The target was a putative pterin-4-alpha-carbinolamine dehydratase.

Target sequence: MNDKLSGAARTEALDKLQAAGWSMVEGRDAISKLFKFKDFTRAFGWMTQAAIAAEKMNHHPEWSNTYNRVEVTLTSHDAEGLTDRDVKLAGIMDGLA

Starting antibody Fv, numbered sequentially along each chain: VH: EVQLVESGGGLVQPGGSLRLSCAASGFDFSDYDMNWVRQAPGKGLEWVGEILISGLRHTTHYAESVKGRFTISRDDSKNSLYLQMNSLKTEDTAVYYCARDDNGGGGGSREELGENPWGQGTTVTVSS VL: DIVMTQTPLSLSVTPGQPASISCKSSQSLSTLGDDLFLNWVLQKPGQSPQRLIYEGSKRSSGVPDRFSGSGSGTDFTLKISRVEAEDVGVYYCMQDLQRWTFGQGTKLEIK

Predicted complex (target, then binder):
């Protein structure tokens, strides 16, 4: 079953994500965002909260942390593209920041 | 003392190119993301783009109005930031400033974070 | 992008009197731990921008204590307790949480 976002639902989701600072990754059906925090402790604390939410969804980010920055890429490997799970986790990550 | 000094501005015809430089001193340049900001005559401040620290692979981001035409680079060994401007348009006429992103340093407070992060500006005029 | 809206756009003040400038952002500039990504910048006539306030309320080096910043979330205020002739110029709020954006500017003049 293919649960990739498509059509009007996809356009609407991407418009909202872009307004929140997410962008498409070149060459992949994936979104990315660079989160900025005041220091390392805040960045890592945010990652801890995000990781808990990701585990509850069984949907995990591709991410890395450098000092006060966290680079996040979201995609659904089983669908080879963006699904509602990516949109939901992106919203949770934005809300936790 | 934190100092940022821009250079390389001048008069250029539409379609031309210029390369701006920003020389940094008084702080550990490699610890900070850097920004270019411009101001057209009689207008407000407009963000042009940024370049991140080497730990973030010197990733760059650009305002939509300049994407594809402008390229930001840095040389941490020379404490220098650059803006390569190609395919210049009359609307690119502005004073160009470099500025430090104070959120790019390591943990803890540093005295340099309280100092002015703005450069002096260099003027670019694009006209026939 | 985060939209920054300043009011008023112009302000004429008698020397020695207070002044207040408001800035509103389209998104919260407060993040985890009450960190605040809001700056105030002054551009005096013929000069480059100079930062007055960072992190919402911290004064940059050399900025007189008559300047104060306050606010949180999406609503911010710059106050000058007693305006002096040297305070003339254009005041910008700006956010550095994401790609930098600026308010329209507030021109402060002396009556």

All structures and outcomes here come from computed predictions, not from measurements.

The first mutant combined VH G104→E with VL F37→L. The glycine had grazed target N68 and R69, while the phenylalanine had rested against target K36, F37 and K38. The pair was computed to be strongly unfavorable, so the starting design remained the template, the best design so far. No reliable binding pose emerged, and neither edit could be blamed individually.

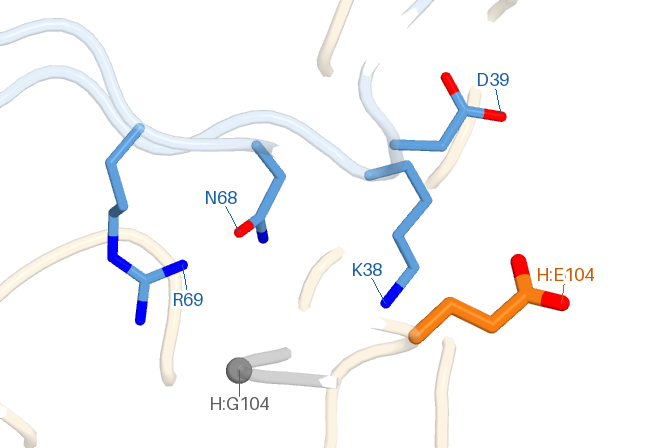
VH G104→E overlaid on the earlier pose, with the old side chain in gray, the new one in orange, and target K38, D39, N68 and R69 in blue. Each close-up shows one of several predicted models, with close polar atoms joined by dashes; the discussion ignores those that don't recur across predictions.

VL L32→P replaced a CDR-L1 leucine that lay against target helix residues R42 and W46. The computed effect was neutral, and the edit was dropped. Proline met target L96 and A97 instead, so one set of packing contacts may simply have substituted for another.

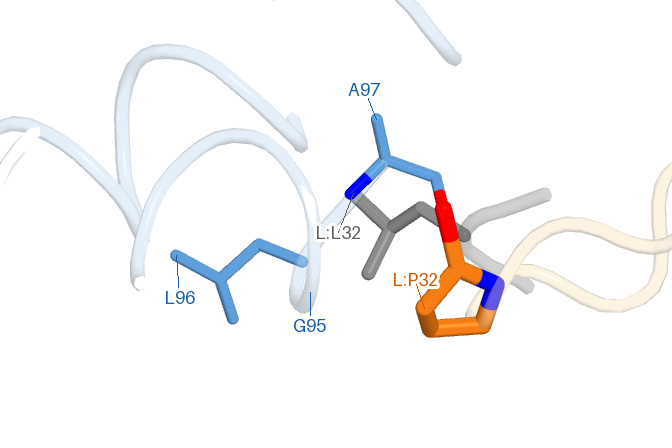
VL L32→P near target G95, L96 and A97, with the old binder overlaid on the new pose.

In CDR-L3, VL L97→W enlarged a residue that only brushed target K36. This too was computed to be neutral, leaving the template unchanged. Tryptophan packed against target K36 and hydrogen-bonded to its backbone, and VL D34 gained a salt bridge to target R42. Why these additions brought no benefit was unclear.

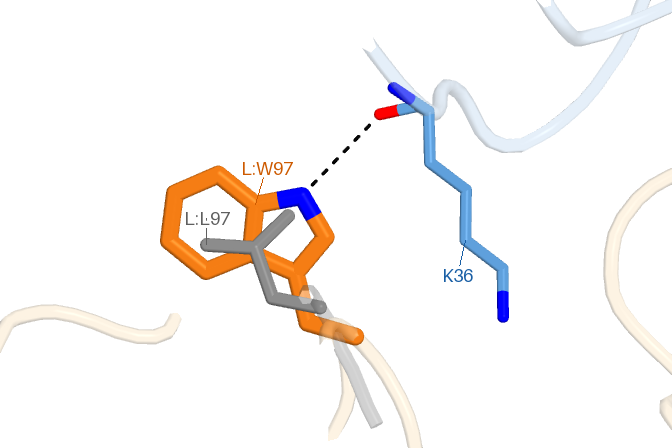
VL L97→W beside target K36.

VL F37→D put an acid in place of the CDR-L1 ring that covered target K36, F37 and K38. It was computed to be highly unfavorable and was discarded. The model found no convincing pose. Although aspartate might seem a natural partner for lysines, their long hydrocarbon stems and the neighboring target phenylalanine probably suited a broad aromatic surface better.

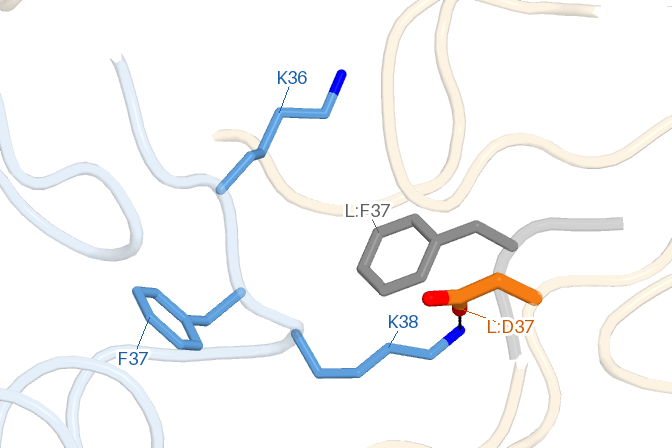
VL F37→D with target K36, F37 and K38.

The next mutant paired VH N103→V with VL L97→F. The CDR-H3 asparagine had contacted target K36 and hydrogen-bonded to target K38 and, through its backbone, N68; the leucine had skimmed target K36. The prediction was essentially unchanged, and neither edit was kept. Valine lay against target K36 and K38, phenylalanine remained peripheral, and VL D34 gained a salt bridge to target R42. These contacts may have offset the lost hydrogen bonds.

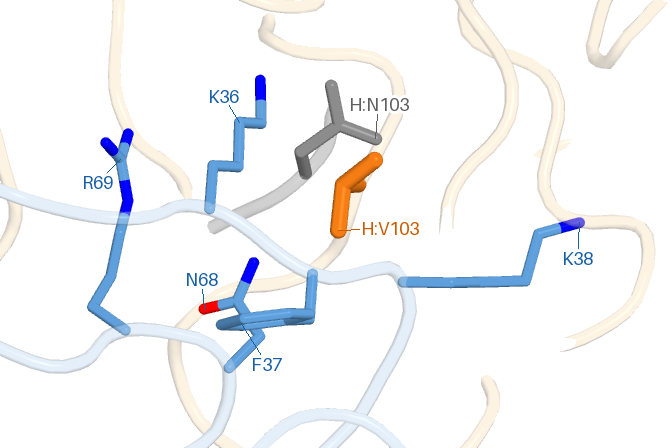
VH N103→V among target K36, F37, K38, N68 and R69.

VH G107→P and VL T31→V changed a CDR-H3 glycine with no persistent contact and a CDR-L1 threonine that just reached target A97. Together they were computed to be favorable, and this mutant became the template. Proline settled against target Y67 and valine against target F37, while VH I53 lost its packing on target Y67. Both new residues offered nonpolar surface to an aromatic ring, so either could have helped.

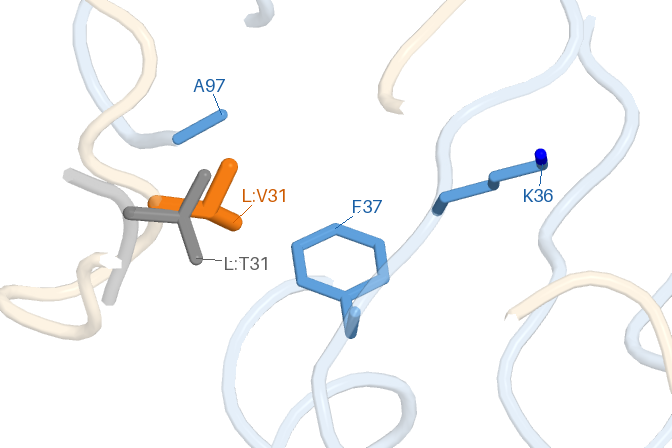
VL T31→V near target K36, F37 and A97.

On that template, VH P107→W came with VL D34→T. The proline had leaned on target Y67, and the aspartate had contacted target K38 and formed a salt bridge with target R42. The computed result was neutral, so the template stood. Tryptophan scarcely reached target Y67, and threonine had no stable partner. Restored contacts, from VH I53 to target Y67 and from VH N103 to target K36 and K38, may have compensated.

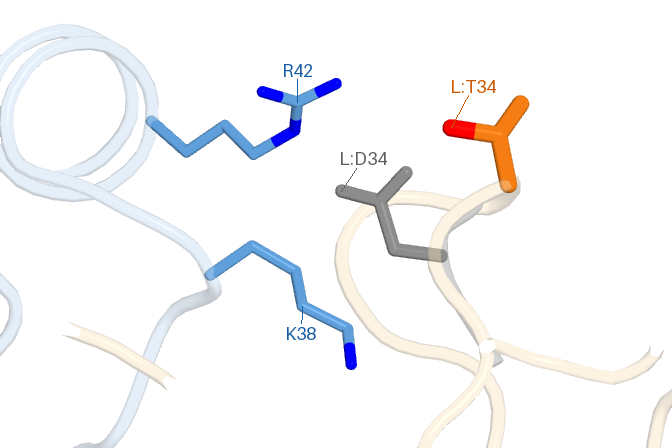
VL D34→T beside target K38 and R42.

VH D33→K reversed a CDR-H1 charge paired with target R69, while VH P107→M replaced the proline against target Y67. This combination was computed to be strongly unfavorable and was set aside. No dependable pose was obtained. Repulsion between lysine and target R69 was a plausible cause, though the methionine could also have contributed.

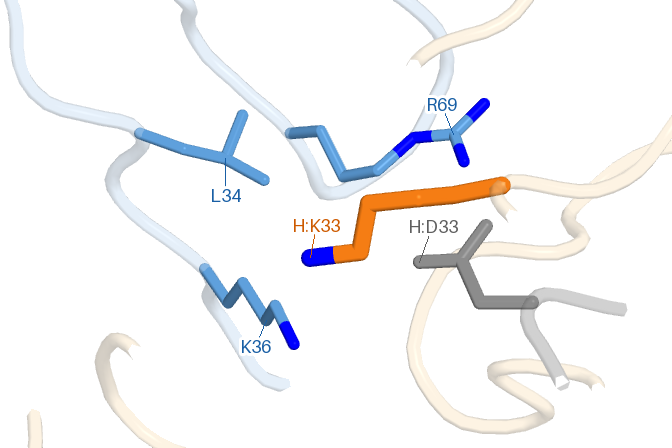
VH D33→K with target L34, K36 and R69.

VH I53→T and VH N103→F followed. The CDR-H2 isoleucine had only glancing contact with target T66 and R69, and the asparagine's backbone hydrogen-bonded to target N68. Computed to be favorable, the pair entered the template. Threonine made no lasting contact, while the phenylalanine backbone bonded to target R69. Nearby, VH L52, G55 and L56 gained contacts with target L34, T66 and S64, respectively, although VH R57 lost its salt bridge to target E71. The benefit may have come from reseating the loops on the target's strands.

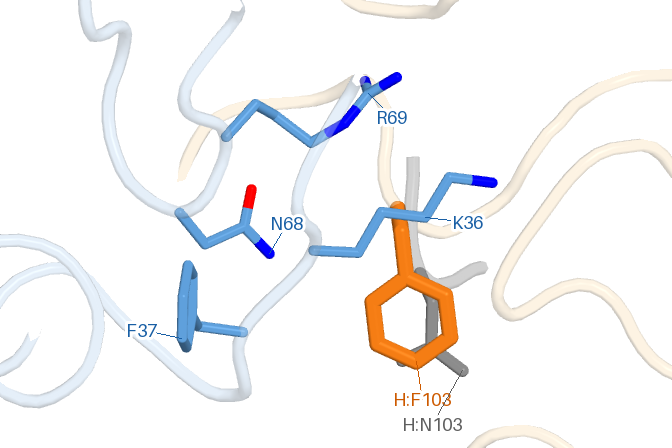
VH N103→F among target K36, F37, N68 and R69.

VH G108→Q added a side chain at a CDR-H3 position with no regular target partner. It was computed to be neutral and was not retained. Glutamine found no partner either, suggesting that this position lay outside the interface.

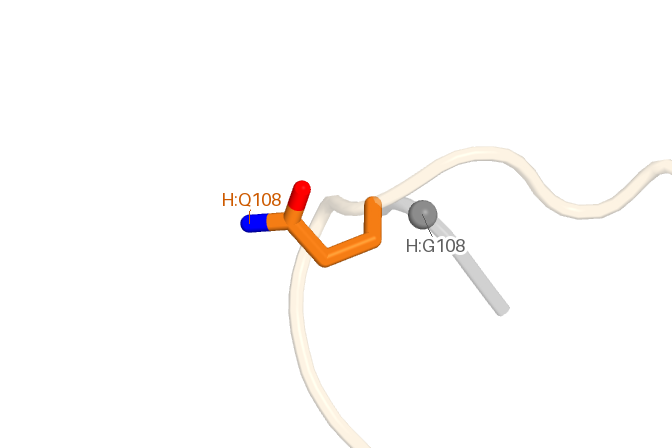
VH G108→Q, with no target residue close enough to draw.

VH P107→G returned the proline against target Y67 to its original glycine. The reversion was computed to be unfavorable, so proline stayed. Glycine hardly met target Y67, and the VH F103 backbone bond to target R69 was among the contacts lost. Since tryptophan had been tolerated here in a double mutant with little contact, glycine's flexibility may have mattered as much as the missing packing.

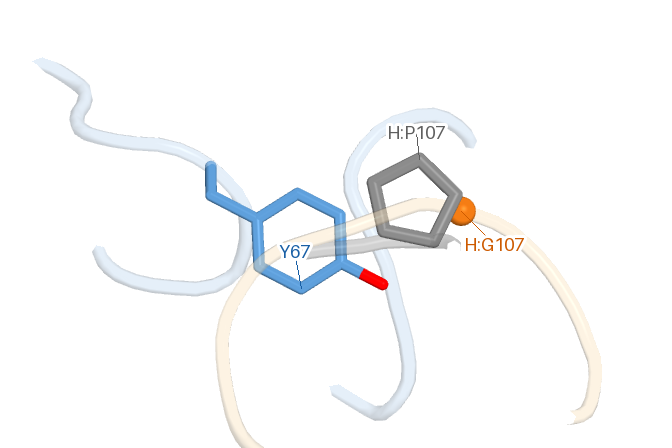
VH P107→G beside target Y67, with the old binder overlaid on the new pose.

VL V31→T was combined with VL W100→L. The valine had packed against target F37, whereas the CDR-L3 tryptophan had only grazed target K36. The computed effect was strongly unfavorable, and both edits were dropped. Threonine contacted target A97 instead, leucine had no steady partner, and the recently gained CDR-H2 contacts disappeared. Either lost nonpolar packing or lost structural support from the tryptophan might have been responsible.

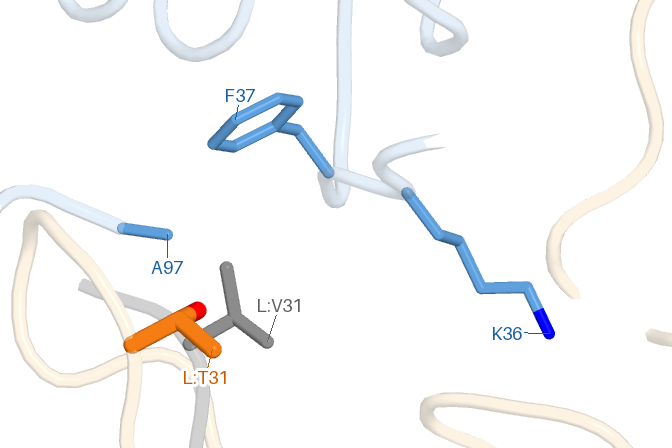
VL V31→T near target K36, F37 and A97.

VL V31→E changed only the valine against target F37. This edit was computed to be highly unfavorable, and the template kept valine. Glutamate hydrogen-bonded to the backbone of target K38, but neighboring VL L32 lost its packing on target F37 and R42 and its backbone bond to target A97. A charged group probably fitted this nonpolar spot poorly and displaced the loop.

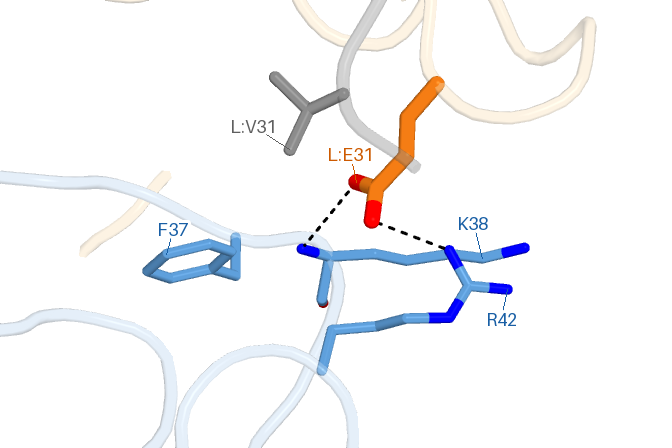
VL V31→E near target F37, K38 and R42, with the old binder overlaid on the new pose.

Another mutant introduced VH G104→Y and VL D34→W. The glycine had lightly touched target R69, and the aspartate had engaged target K38 and R42. The pair was computed to be strongly unfavorable and went no further. Tyrosine merely brushed target N68, tryptophan packed against target K38 and R42 without the salt bridge, and VH F103 lost its backbone bond to target R69. The earlier tolerance of threonine at VL 34 suggested that added bulk, at either position, mattered more than lost charge.

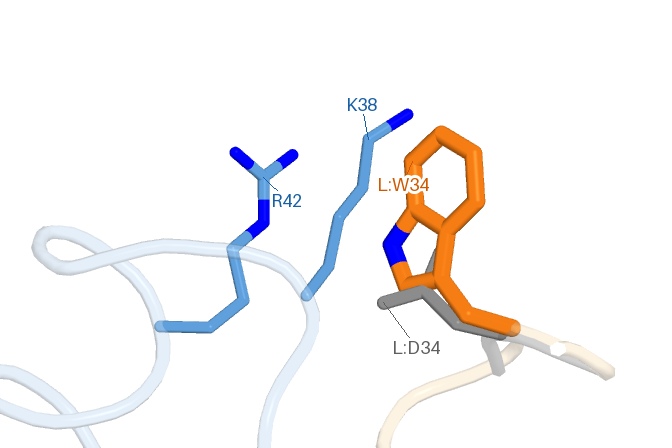
VL D34→W beside target K38 and R42.

VH G105→D altered a CDR-H3 glycine at the fringe of target Y67 and N68. It was computed to be favorable and joined the template. Aspartate formed a hydrogen bond with target T66 and a salt bridge with target R69, while VH F103 traded its backbone bond for packing against target K36, N68 and R69. A short acid likely suited this site because it could engage both a hydroxyl and a positive charge.

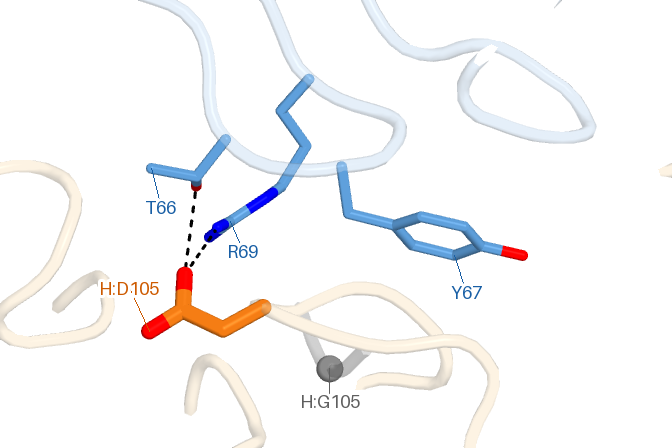
VH G105→D with target T66, Y67 and R69.

VH D101→K and VH G104→E replaced an aspartate paired with target K36 and a glycine whose backbone bonded to target R69. The computed outcome was strongly unfavorable, leaving the template intact. The new lysine sat near the like charge of target K36, glutamate scarcely reached target K38, and VH D105 shifted from target T66 and R69 to D39 and F40. Repulsion, a distorted loop or both could have explained the result.

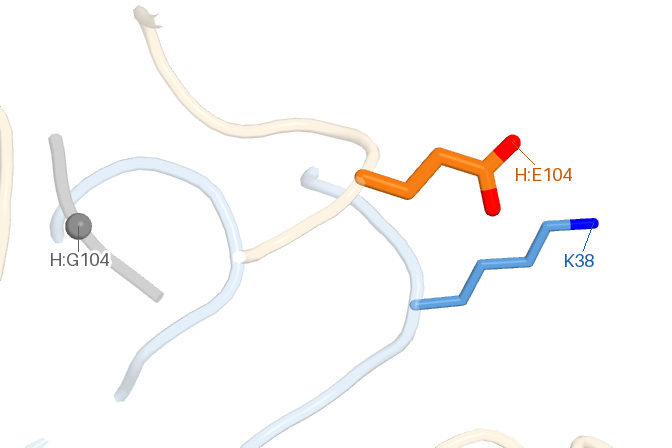
VH G104→E near target K38, with the old binder overlaid on the new pose.

VH G106→A accompanied VL F37→Y. The glycine had skimmed target Y67, and the phenylalanine had rested on target K36. This mutant was computed to be neutral and was not adopted. Alanine made no consistent contact, while tyrosine preserved the packing and added a hydrogen bond to the target K36 backbone. That fitted a preference for an aromatic ring at VL 37.

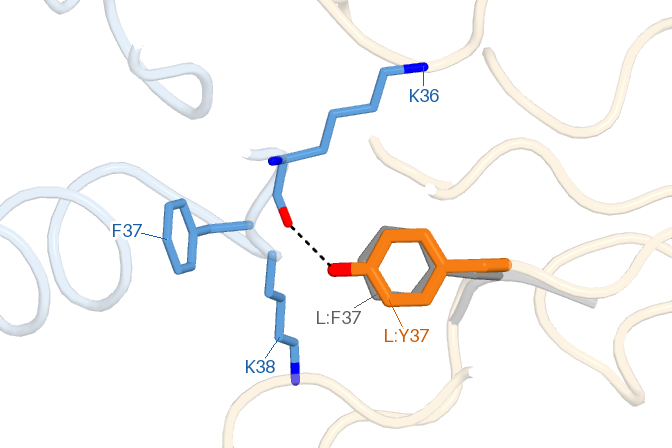
VL F37→Y with target K36, F37 and K38.

VH E50→D shortened a CDR-H2 acid in marginal contact with target L34 and K36. The prediction hardly moved, and the template was retained. Aspartate had no stable target contact, and VH D101 lost its salt bridge to target K36, suggesting that this particular bridge was dispensable.

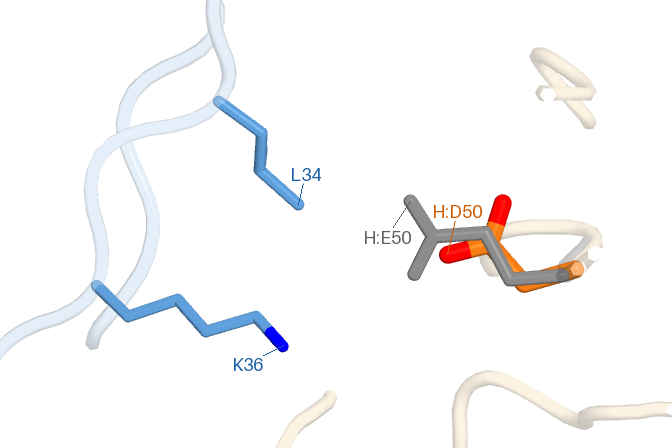
VH E50→D near target L34 and K36.

The best design overall carried VH I53→T, N103→F, G105→D and G107→P, plus VL T31→V. It was computed to be far more favorable than the start, with a confidently predicted interface.

Final sequence: VH: EVQLVESGGGLVQPGGSLRLSCAASGFDFSDYDMNWVRQAPGKGLEWVGEILTSGLRHTTHYAESVKGRFTISRDDSKNSLYLQMNSLKTEDTAVYYCARDDFGDGPGSREELGENPWGQGTTVTVSS VL: DIVMTQTPLSLSVTPGQPASISCKSSQSLSVLGDDLFLNWVLQKPGQSPQRLIYEGSKRSSGVPDRFSGSGSGTDFTLKISRVEAEDVGVYYCMQDLQRWTFGQGTKLEIK

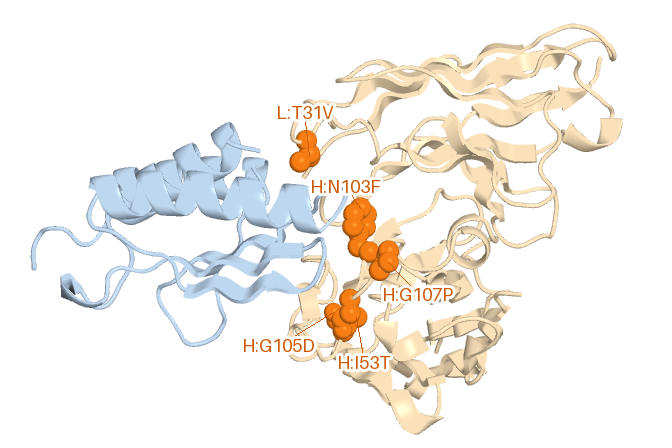
The final complex, with the target in pale blue, the binder in pale orange, and side chains that differ from the start as orange spheres.

For this target, the predictions favored acids facing its basic residues and nonpolar side chains against its aromatic ones. VH D33 and D105 paired with target R69, with the benefit of VH D105 shown by a single edit. VH D101 and VL D34 paired with target K36 and R42, although each of those bridges was lost in a neutral mutant.

The preferred packing came from an aromatic ring at VL 37 against target K36, valine at VL 31 against target F37, and proline rather than glycine at VH 107 beside target Y67. Leucines at VH 52, VH 56 and VL 32 added nonpolar surface. VH F103 lay against target K36, N68 and R69, and VH T53 ultimately hydrogen-bonded to target R69, but their separate contributions were not established.

The predictions argued most directly against acids at VL 31 and VL 37. Lysine at VH 33 or VH 101, large replacements for VH G104, and leucine at VL 100 also looked risky, though each appeared only alongside another edit. Extra size at VL 97 or VH 108 brought no computed benefit.